Sequence changes in a minibinder against an AraC effector-binding domain

The target is an AraC effector-binding domain-containing protein from the Terrabacteria group.

Target sequence: MQKPEILLLDDIQLVGREYRTTLDNDQYFQDIPRFYNDFGANEHYLHIPNRAKPDLAYGVACHFADDESFSFLIGEEVSSVDPEPVEGLVPFVVPGGKYAMFKVGPLDEAQDVRRYIYGTWLPHSHYERREGPDFEVTDVCHNYFSSGVHVIIYIPLQ

Starting binder sequence: SSPFSRRQLARMAAGLGFPAFILFQGFLPEEEVEERRRRGLRPTKPWDDLTPEQQQEIIDTAKEFI

Co-folded model of the target and the binder:
């Protein structure tokens, strides 16, 4: 696992599809790949107005509830939120601030990514996690079979 | 072991590192991937067009990132 870069981000305005899943019985392992499949195969991204960076897909874990349920929002950055609602799409703001950025890939060399970040890196980093969403970014137009970086993971820091 | 609550751990882990776009791309011929890219489309093979083995490979890969 490569060392993260520490950087300061501006707010990121997203529009995407909010999916619901649960921690119960680790259901989210099976659900989240299906969410990405739905979003891509059914072309929900084409209905996003004002797409600012159509090559970048965002995945955001959010809206955690006390009953172990949470949302996973899949979307794109927009230059502005169109006031005309689009069925099935909702706005979401990734708050600006300090983040640790982990470049993850290639897939055959990336194992236990979350265990490393939260079990090893963060405890030894002298940073504290800031309240807010963890998120990931993937360049869906890049040929990842010829490159070494497949997903970028952002962790909010204080 | 983890010092985080189950909710905190899952919030920190949920959804991150699922390279689903890459795996769905990997189940399409390279020419079709490039054609979709030229059209501004994602190279996503529909779930129901995947074999059970391909579906399981996607799930197993997601588990490796957790």
């Amino acid at each position: 696992m490569q060392k993260p870069e520490i950087l300061l981000l501006d707010d990121i305005q997203l529009v995407g599809r909010e999916y619901r899943t649960t921690l119960d019985n680790d259901q989210y392992f099976q659900d989240i790949p299906r969410f990405y499949n739905d979003f891509g195969a059914n072309e929900h991204y084409l209905h996003i107005p004002n797409r600012a960076k159509p090559d970048l897909a965002y995945g955001v874990a959010c809206h955690f509830a006390d009953d172990e349920s949470f949302s996973f929002l899949i979307g794109e950055e927009v230059s502005s939120v169109d006031p005309e609602p689009v069925e099935g799409l909702v706005p979401f703001v990734v708050p600006g601030g300090k983040y640790a950025m982990f470049k993850v890939g290639p897939l055959d060399e990336a194992q236990d990514v979350r265990r490393y970040i939260y079990g090893t890196w963060l405890p030894h980093s002298h940073y504290e996690r800031r309240e807010g969403p963890d998120f990931e970014v993937t360049d869906v137009c890049h040929n990842y079979f010829s490159s070494g970086v497949h997903v970028i993971i952002y962790i909010p820091l204080q | 072991s983890s010092p985080f609550s189950r909710r905190q751990l899952a919030r920190m882990a949920a959804g991150l590192g699922f390279p689903a776009f890459i795996l769905f791309q990997g189940f399409l011929p390279e020419e079709e991937v490039e054609e979709r890219r030229r059209r501004g489309l994602r190279p996503t093979k529909p779930w129901d067009d995947l074999t059970p083995e391909q579906q399981q490979e996607i799930i197993d890969t997601a588990k490796e990132f957790i």

All structures and binding effects described here are predicted by computation, not measured in a laboratory.

1. With A14W, Q25W and P46W in place, the binder is predicted to fall far short of the starting design. Before the changes, A14 lies at the edge of target F72 and R114, Q25 makes only glancing contacts, and P46 rests on target A41. The mutant has no reliable binding pose. Three tryptophans may be too much bulk, though none can be blamed individually.

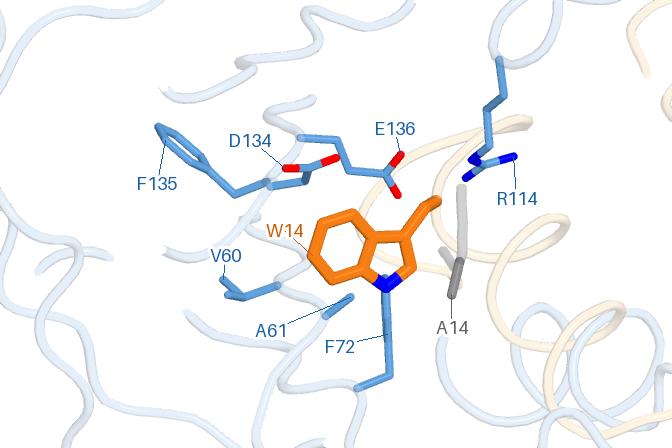
A14W overlaid on the earlier pose near target F72, R114 and D134, with the old side chain gray, the new one orange and target residues blue. These views use one predicted model apiece and draw its polar contacts as dashes; the text goes by what most predictions agree on, which may be fewer bonds.

2. Q25L, K45Q and E64S are expected to render the binder less potent than the starting design. Position 25 stays marginal, and Q45 keeps the backbone hydrogen bond to target N37. S64, however, loses the backbone pairing with target D112, while binder P19 and I22 leave target L107. These distant losses suggest a shift in how the binder sits.

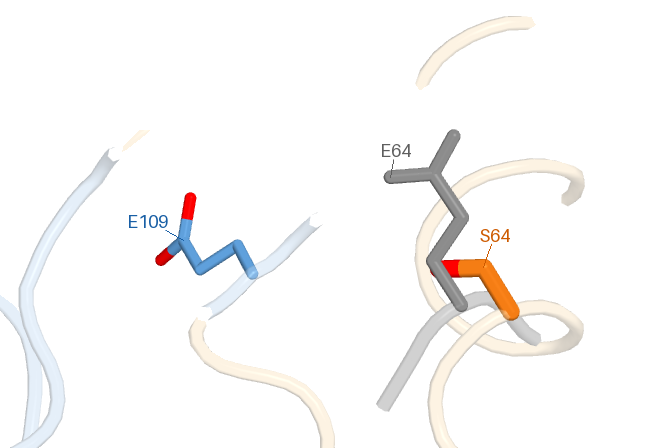
E64S beside target E109.

3. The mutant carrying P43L, T44F and F65R is predicted to be strongly affinity-lowering. T44 originally lies against target N37, G40 and A41, and F65 nestles among target V104, L107, A110 and V113. No dependable pose emerges afterward. A charged arginine in that nonpolar patch is a plausible cause, although the loop changes could also contribute.

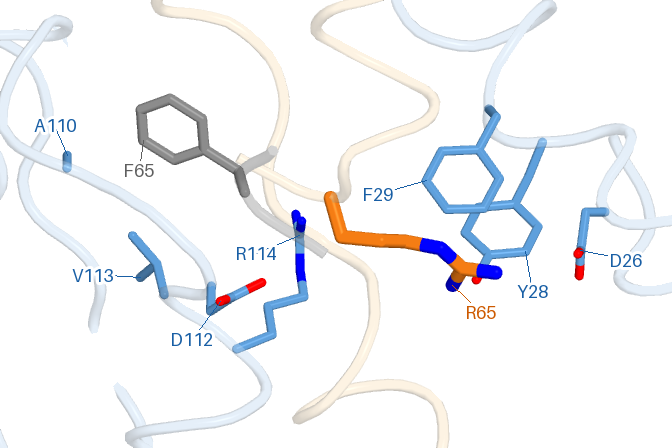
F65R overlaid on the earlier pose near target F29, A110 and V113.

4. With P43Y and F65Y, the modelled binder underperforms the starting design. Y43 improves on proline's faint contact, packing against target C141 and H142 and hydrogen bonding to their backbone. Y65 retains only target A110, giving up phenylalanine's other packing and its backbone bonds to target V113 and R114. The added hydroxyl may fit poorly there, outweighing the gain in the loop.

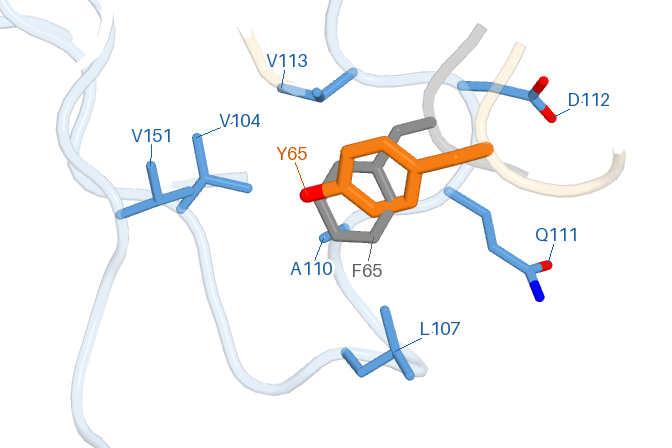
F65Y among target V104, L107, A110 and V113.

5. A13M and R37E are computed to make the binder far less potent. A13 has no steady partner, whereas R37 hydrogen bonds to the backbone of target C141 and leans on target H142. The mutant cannot be placed with confidence. Glutamate cannot donate arginine's hydrogen bond, which may matter, but the effect of methionine is not separated out.

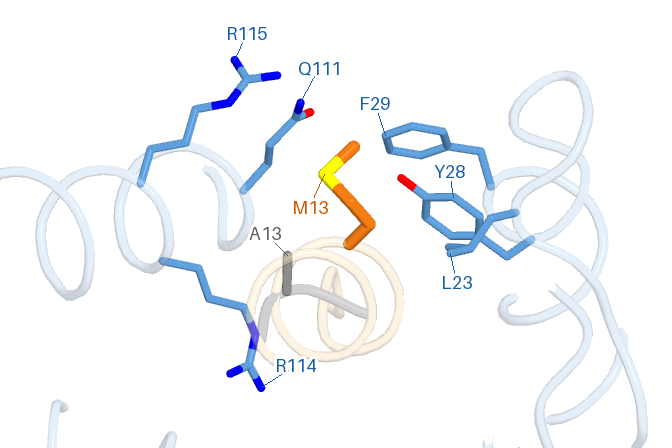
A13M with target L23, Y28 and R114.

6. The combination of F24Y and R37E is predicted to lower affinity sharply. F24 originally contacts target Y36 and N37, and again the mutant lacks a trustworthy pose. Sharing R37E with the previous mutant casts suspicion on the charge reversal, without isolating it.

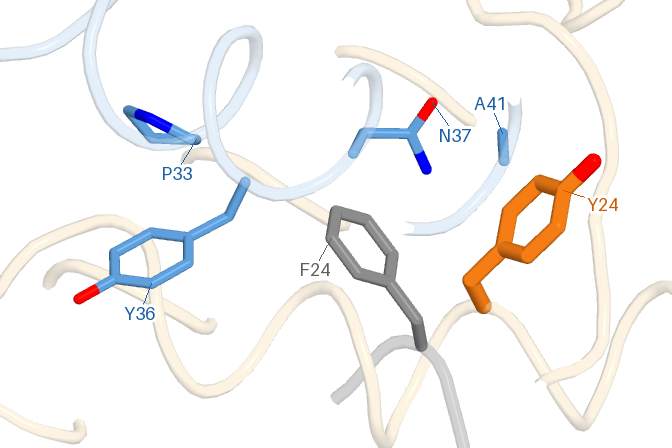
F24Y near target P33, Y36 and N37.

7. With R6Y and A14Y in place, predicted binding falls well below that of the starting design. R6 forms a salt bridge with target E68 and both packs against and hydrogen bonds to target L23. Tyrosine cannot supply that charge, and a ring at position 14 may crowd the target. No convincing pose is available to check either idea.

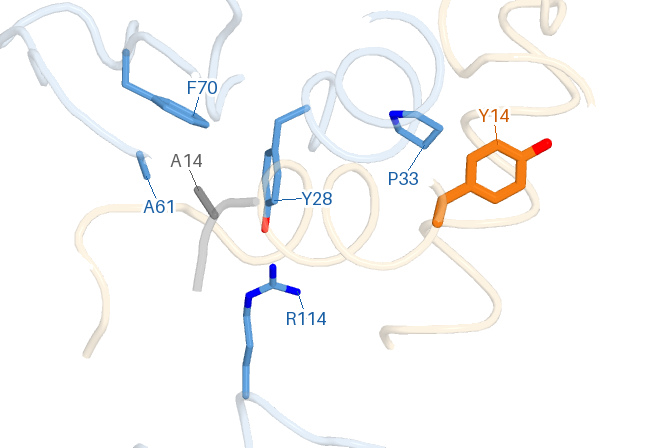
A14Y overlaid on the earlier pose near target Y28, F70 and R114.

8. G17E, K45I and E64P are expected to leave the binder much less potent. All three original residues hydrogen bond through their backbones, to target E136, N37 and D112 respectively. The mutant's placement is uncertain. Glutamate may crowd and repel target E136, while proline restricts the backbone and removes its amide hydrogen.

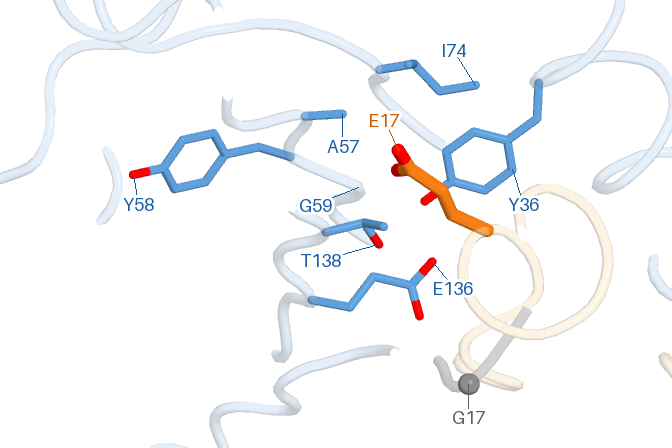
G17E overlaid on the earlier pose near target Y36, E136 and T138.

9. The F24K and F65Y mutant is computed to be strongly affinity-lowering. It replaces the ring against target Y36 and N37 with a charge, and repeats the tyrosine that lost contacts in mutant 4. Disturbing both nonpolar contacts may be too costly, but there is no reliable pose to inspect.

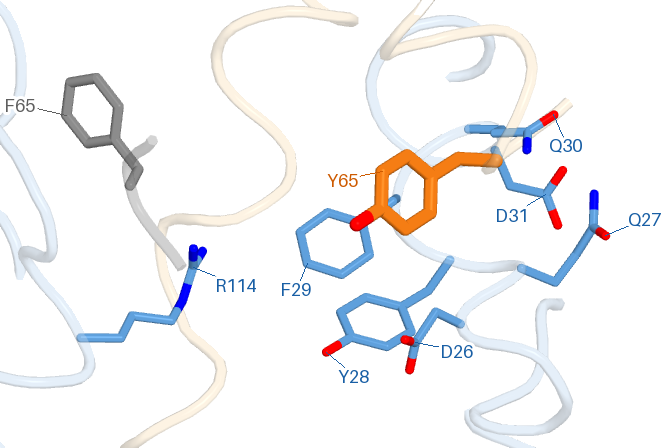
F65Y overlaid on the earlier pose near target Y28, F29 and R114.

10. With F4L, F24R and I59E, the binder is predicted to trail the starting design by a wide margin. F4 originally meets target Y118, F24 meets target Y36 and N37, and I59 meets target Q30. The mutant finds no clear pose, perhaps because one packing side chain shrinks while the others become charged.

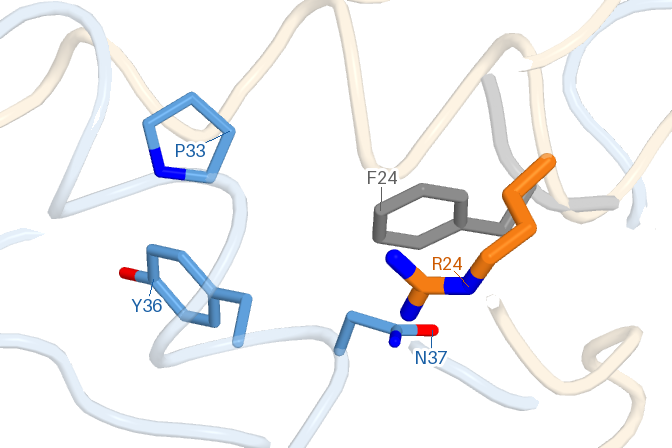
F24R beside target P33, Y36 and N37.

11. A14I, F21Y and G26V are expected to weaken binding. I14 reaches further than alanine, packing against target A61, D134, F135 and E136. Y21 exchanges target A57 for Y144, and V26 only grazes target F145. Meanwhile binder P19 and I22 lose target L107, and F24 loses target Y36. Filling one space apparently costs packing along the binder's second helix.

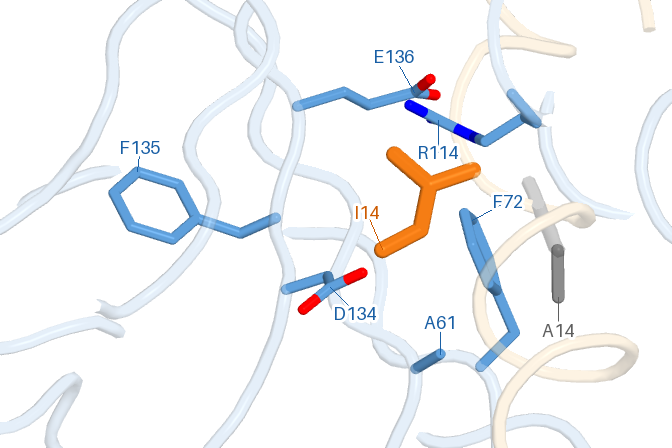
A14I near target A61, D134 and F135, with the old binder overlaid on the new pose.

12. The pair A14L and A20D is predicted to reduce affinity greatly. Both alanines make only light contact, A20 with target Y36, and the mutant has no credible pose. These positions may have little room to spare, and aspartate is also costly to bury and poor at supporting a helix. The starting design remains the best design so far.

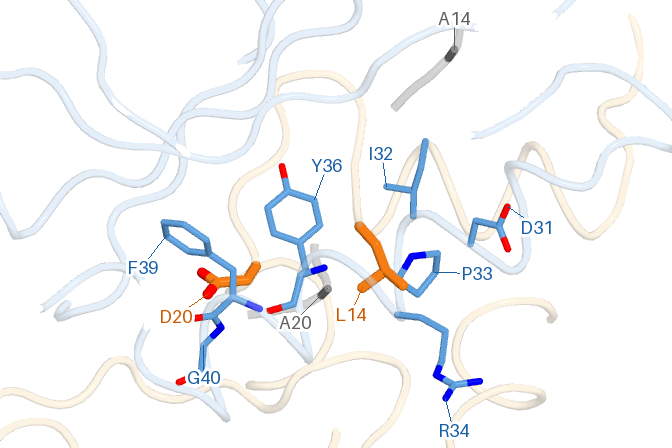
A14L and A20D overlaid on the earlier pose, with target I32, P33 and Y36.

13. With P19I, F21M and I22V in place, the binder is predicted to outbind the starting design by far. All three lie in the second helix. I19 extends proline's contact with target L107 to A110 and Q111. M21 keeps target Y36 and T138 but releases A57 and V140, and V22 trades target L107 and H150 for Y144. Binder F18 gains packing on target A110 and Y144. A flexible methionine, a smaller valine and the removal of proline may together let the helix settle better. All three changes carry forward.

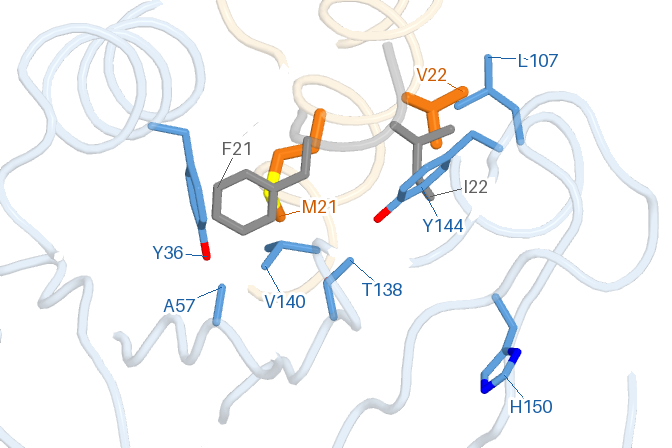
F21M and I22V with target Y36, L107, T138 and Y144.

14. V22L and L41E are computed to render the binder far less potent than the best design so far, mutant 13. L22 keeps target Y144 and adds L107, but binder F18 loses target A110. In the loop, the lightly contacting L41 becomes a glutamate close to target E43. Charge repulsion is a likely penalty, and the larger residue at 22 may also displace its helix.

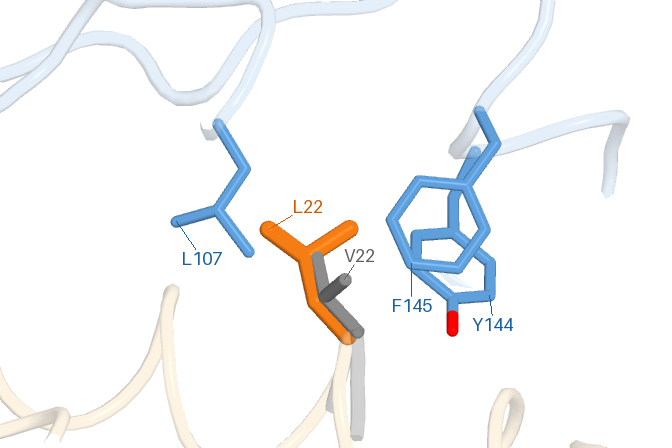
V22L with target L107, Y144 and F145.

15. The V22F, V33L and E64S mutant is predicted to be strongly affinity-lowering. F22 contacts target L107 instead of Y144, and binder F18 loses both target Y144 and its backbone bond to target E136. Position 33 has no steady contact either way. S64 gives up packing on target Q111 and a backbone bond to target R115. Either bulk at 22 or the loss at 64 could explain the result.

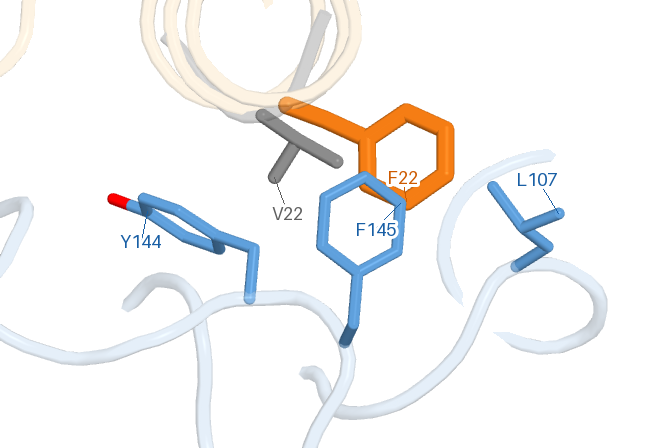
V22F with target L107, Y144 and F145.

16. With R11Y and F24V, the modelled binder outbinds mutant 13. In the first helix, R11 packs only against target F64. Y11 keeps that contact, adds target Y118, R129 and D134, hydrogen bonds to R129, and bonds through its backbone to target R114. V24 surrenders phenylalanine's packing and merely brushes target N37. Tyrosine therefore seems the likelier source of the gain, its neutral, polar ring suiting a patch of aromatic and charged residues, though neither change is tested alone. Both carry forward.

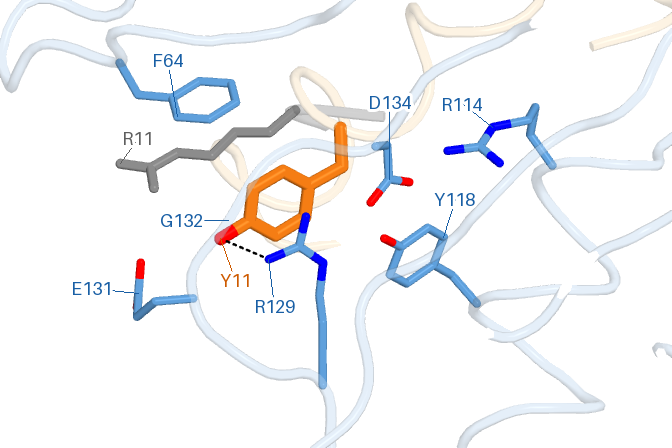
R11Y among target F64, Y118, R129 and D134.

17. I19Y and W47S are expected to make the binder less potent than the best design so far, mutant 16. I19 now only skims target L107, whereas Y19 packs there and hydrogen bonds to the backbone of target A110 and Q111. S47 gains hydrogen bonds to target N37 and D38, but loses tryptophan's packing on target Q30, P33 and N37. The new polar contacts may not repay the loss of that broad ring surface. Neither change is kept.

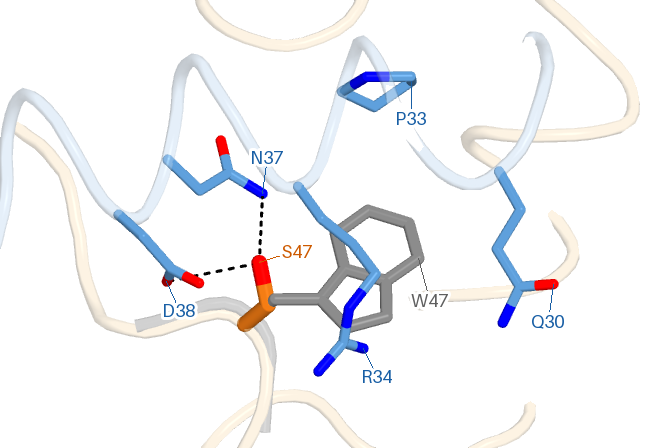
W47S beside target Q30, P33, R34, N37 and D38.

The best design overall is mutant 16, which carries R11Y, P19I, F21M, I22V and F24V. It has a confidently modelled interface and is predicted to bind far better than the starting design.

Final binder sequence: SSPFSRRQLAYMAAGLGFIAMVLVQGFLPEEEVEERRRRGLRPTKPWDDLTPEQQQEIIDTAKEFI

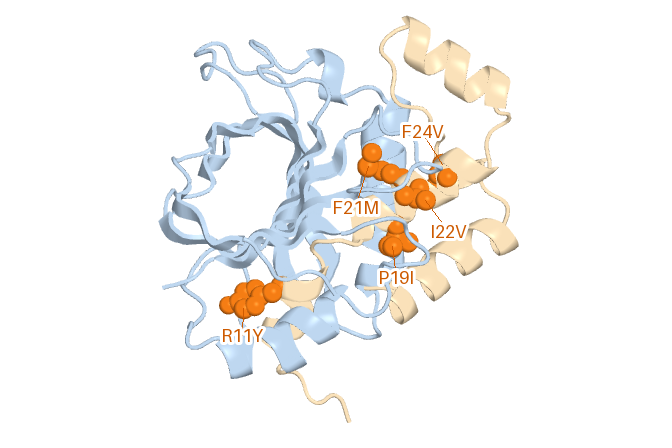
The final complex, with the target pale blue, the binder pale orange and side chains that differ from the start as orange spheres.

The predictions favor a binder whose second helix fits closely, with nonpolar side chains of moderate size. Binder M21 lies against target Y36, T138 and V140, while F18 and V22 share target L107 and Y144. M21 and V22 are favored as a set with I19, and both mutants that enlarge V22 fare much worse. Nearby, the backbone of binder residues 15 to 18 hydrogen bonds to target E136, and keeping A13, A14, G17 and A20 small appears the safer choice.

Around this center, the predictions favor aromatic residues on broad surfaces: binder Y11 against target F64, Y118 and R129, F4 against target Y118, and W47 along target Q30 to N37. They also favor keeping binder R6 for its salt bridge to target E68, R37 for its bond to the target backbone near H142, and E64 and F65 where the binder's end pairs with the backbone of target D112 and R114.

The changes to avoid appear to be extra bulk at binder positions 14 and 22, acidic residues at 17, 20, 37 or 41, and more polar replacements for F65. Each of these is an inference from mutants with several changes. Across them, a new local contact is favored only when the interface as a whole still fits.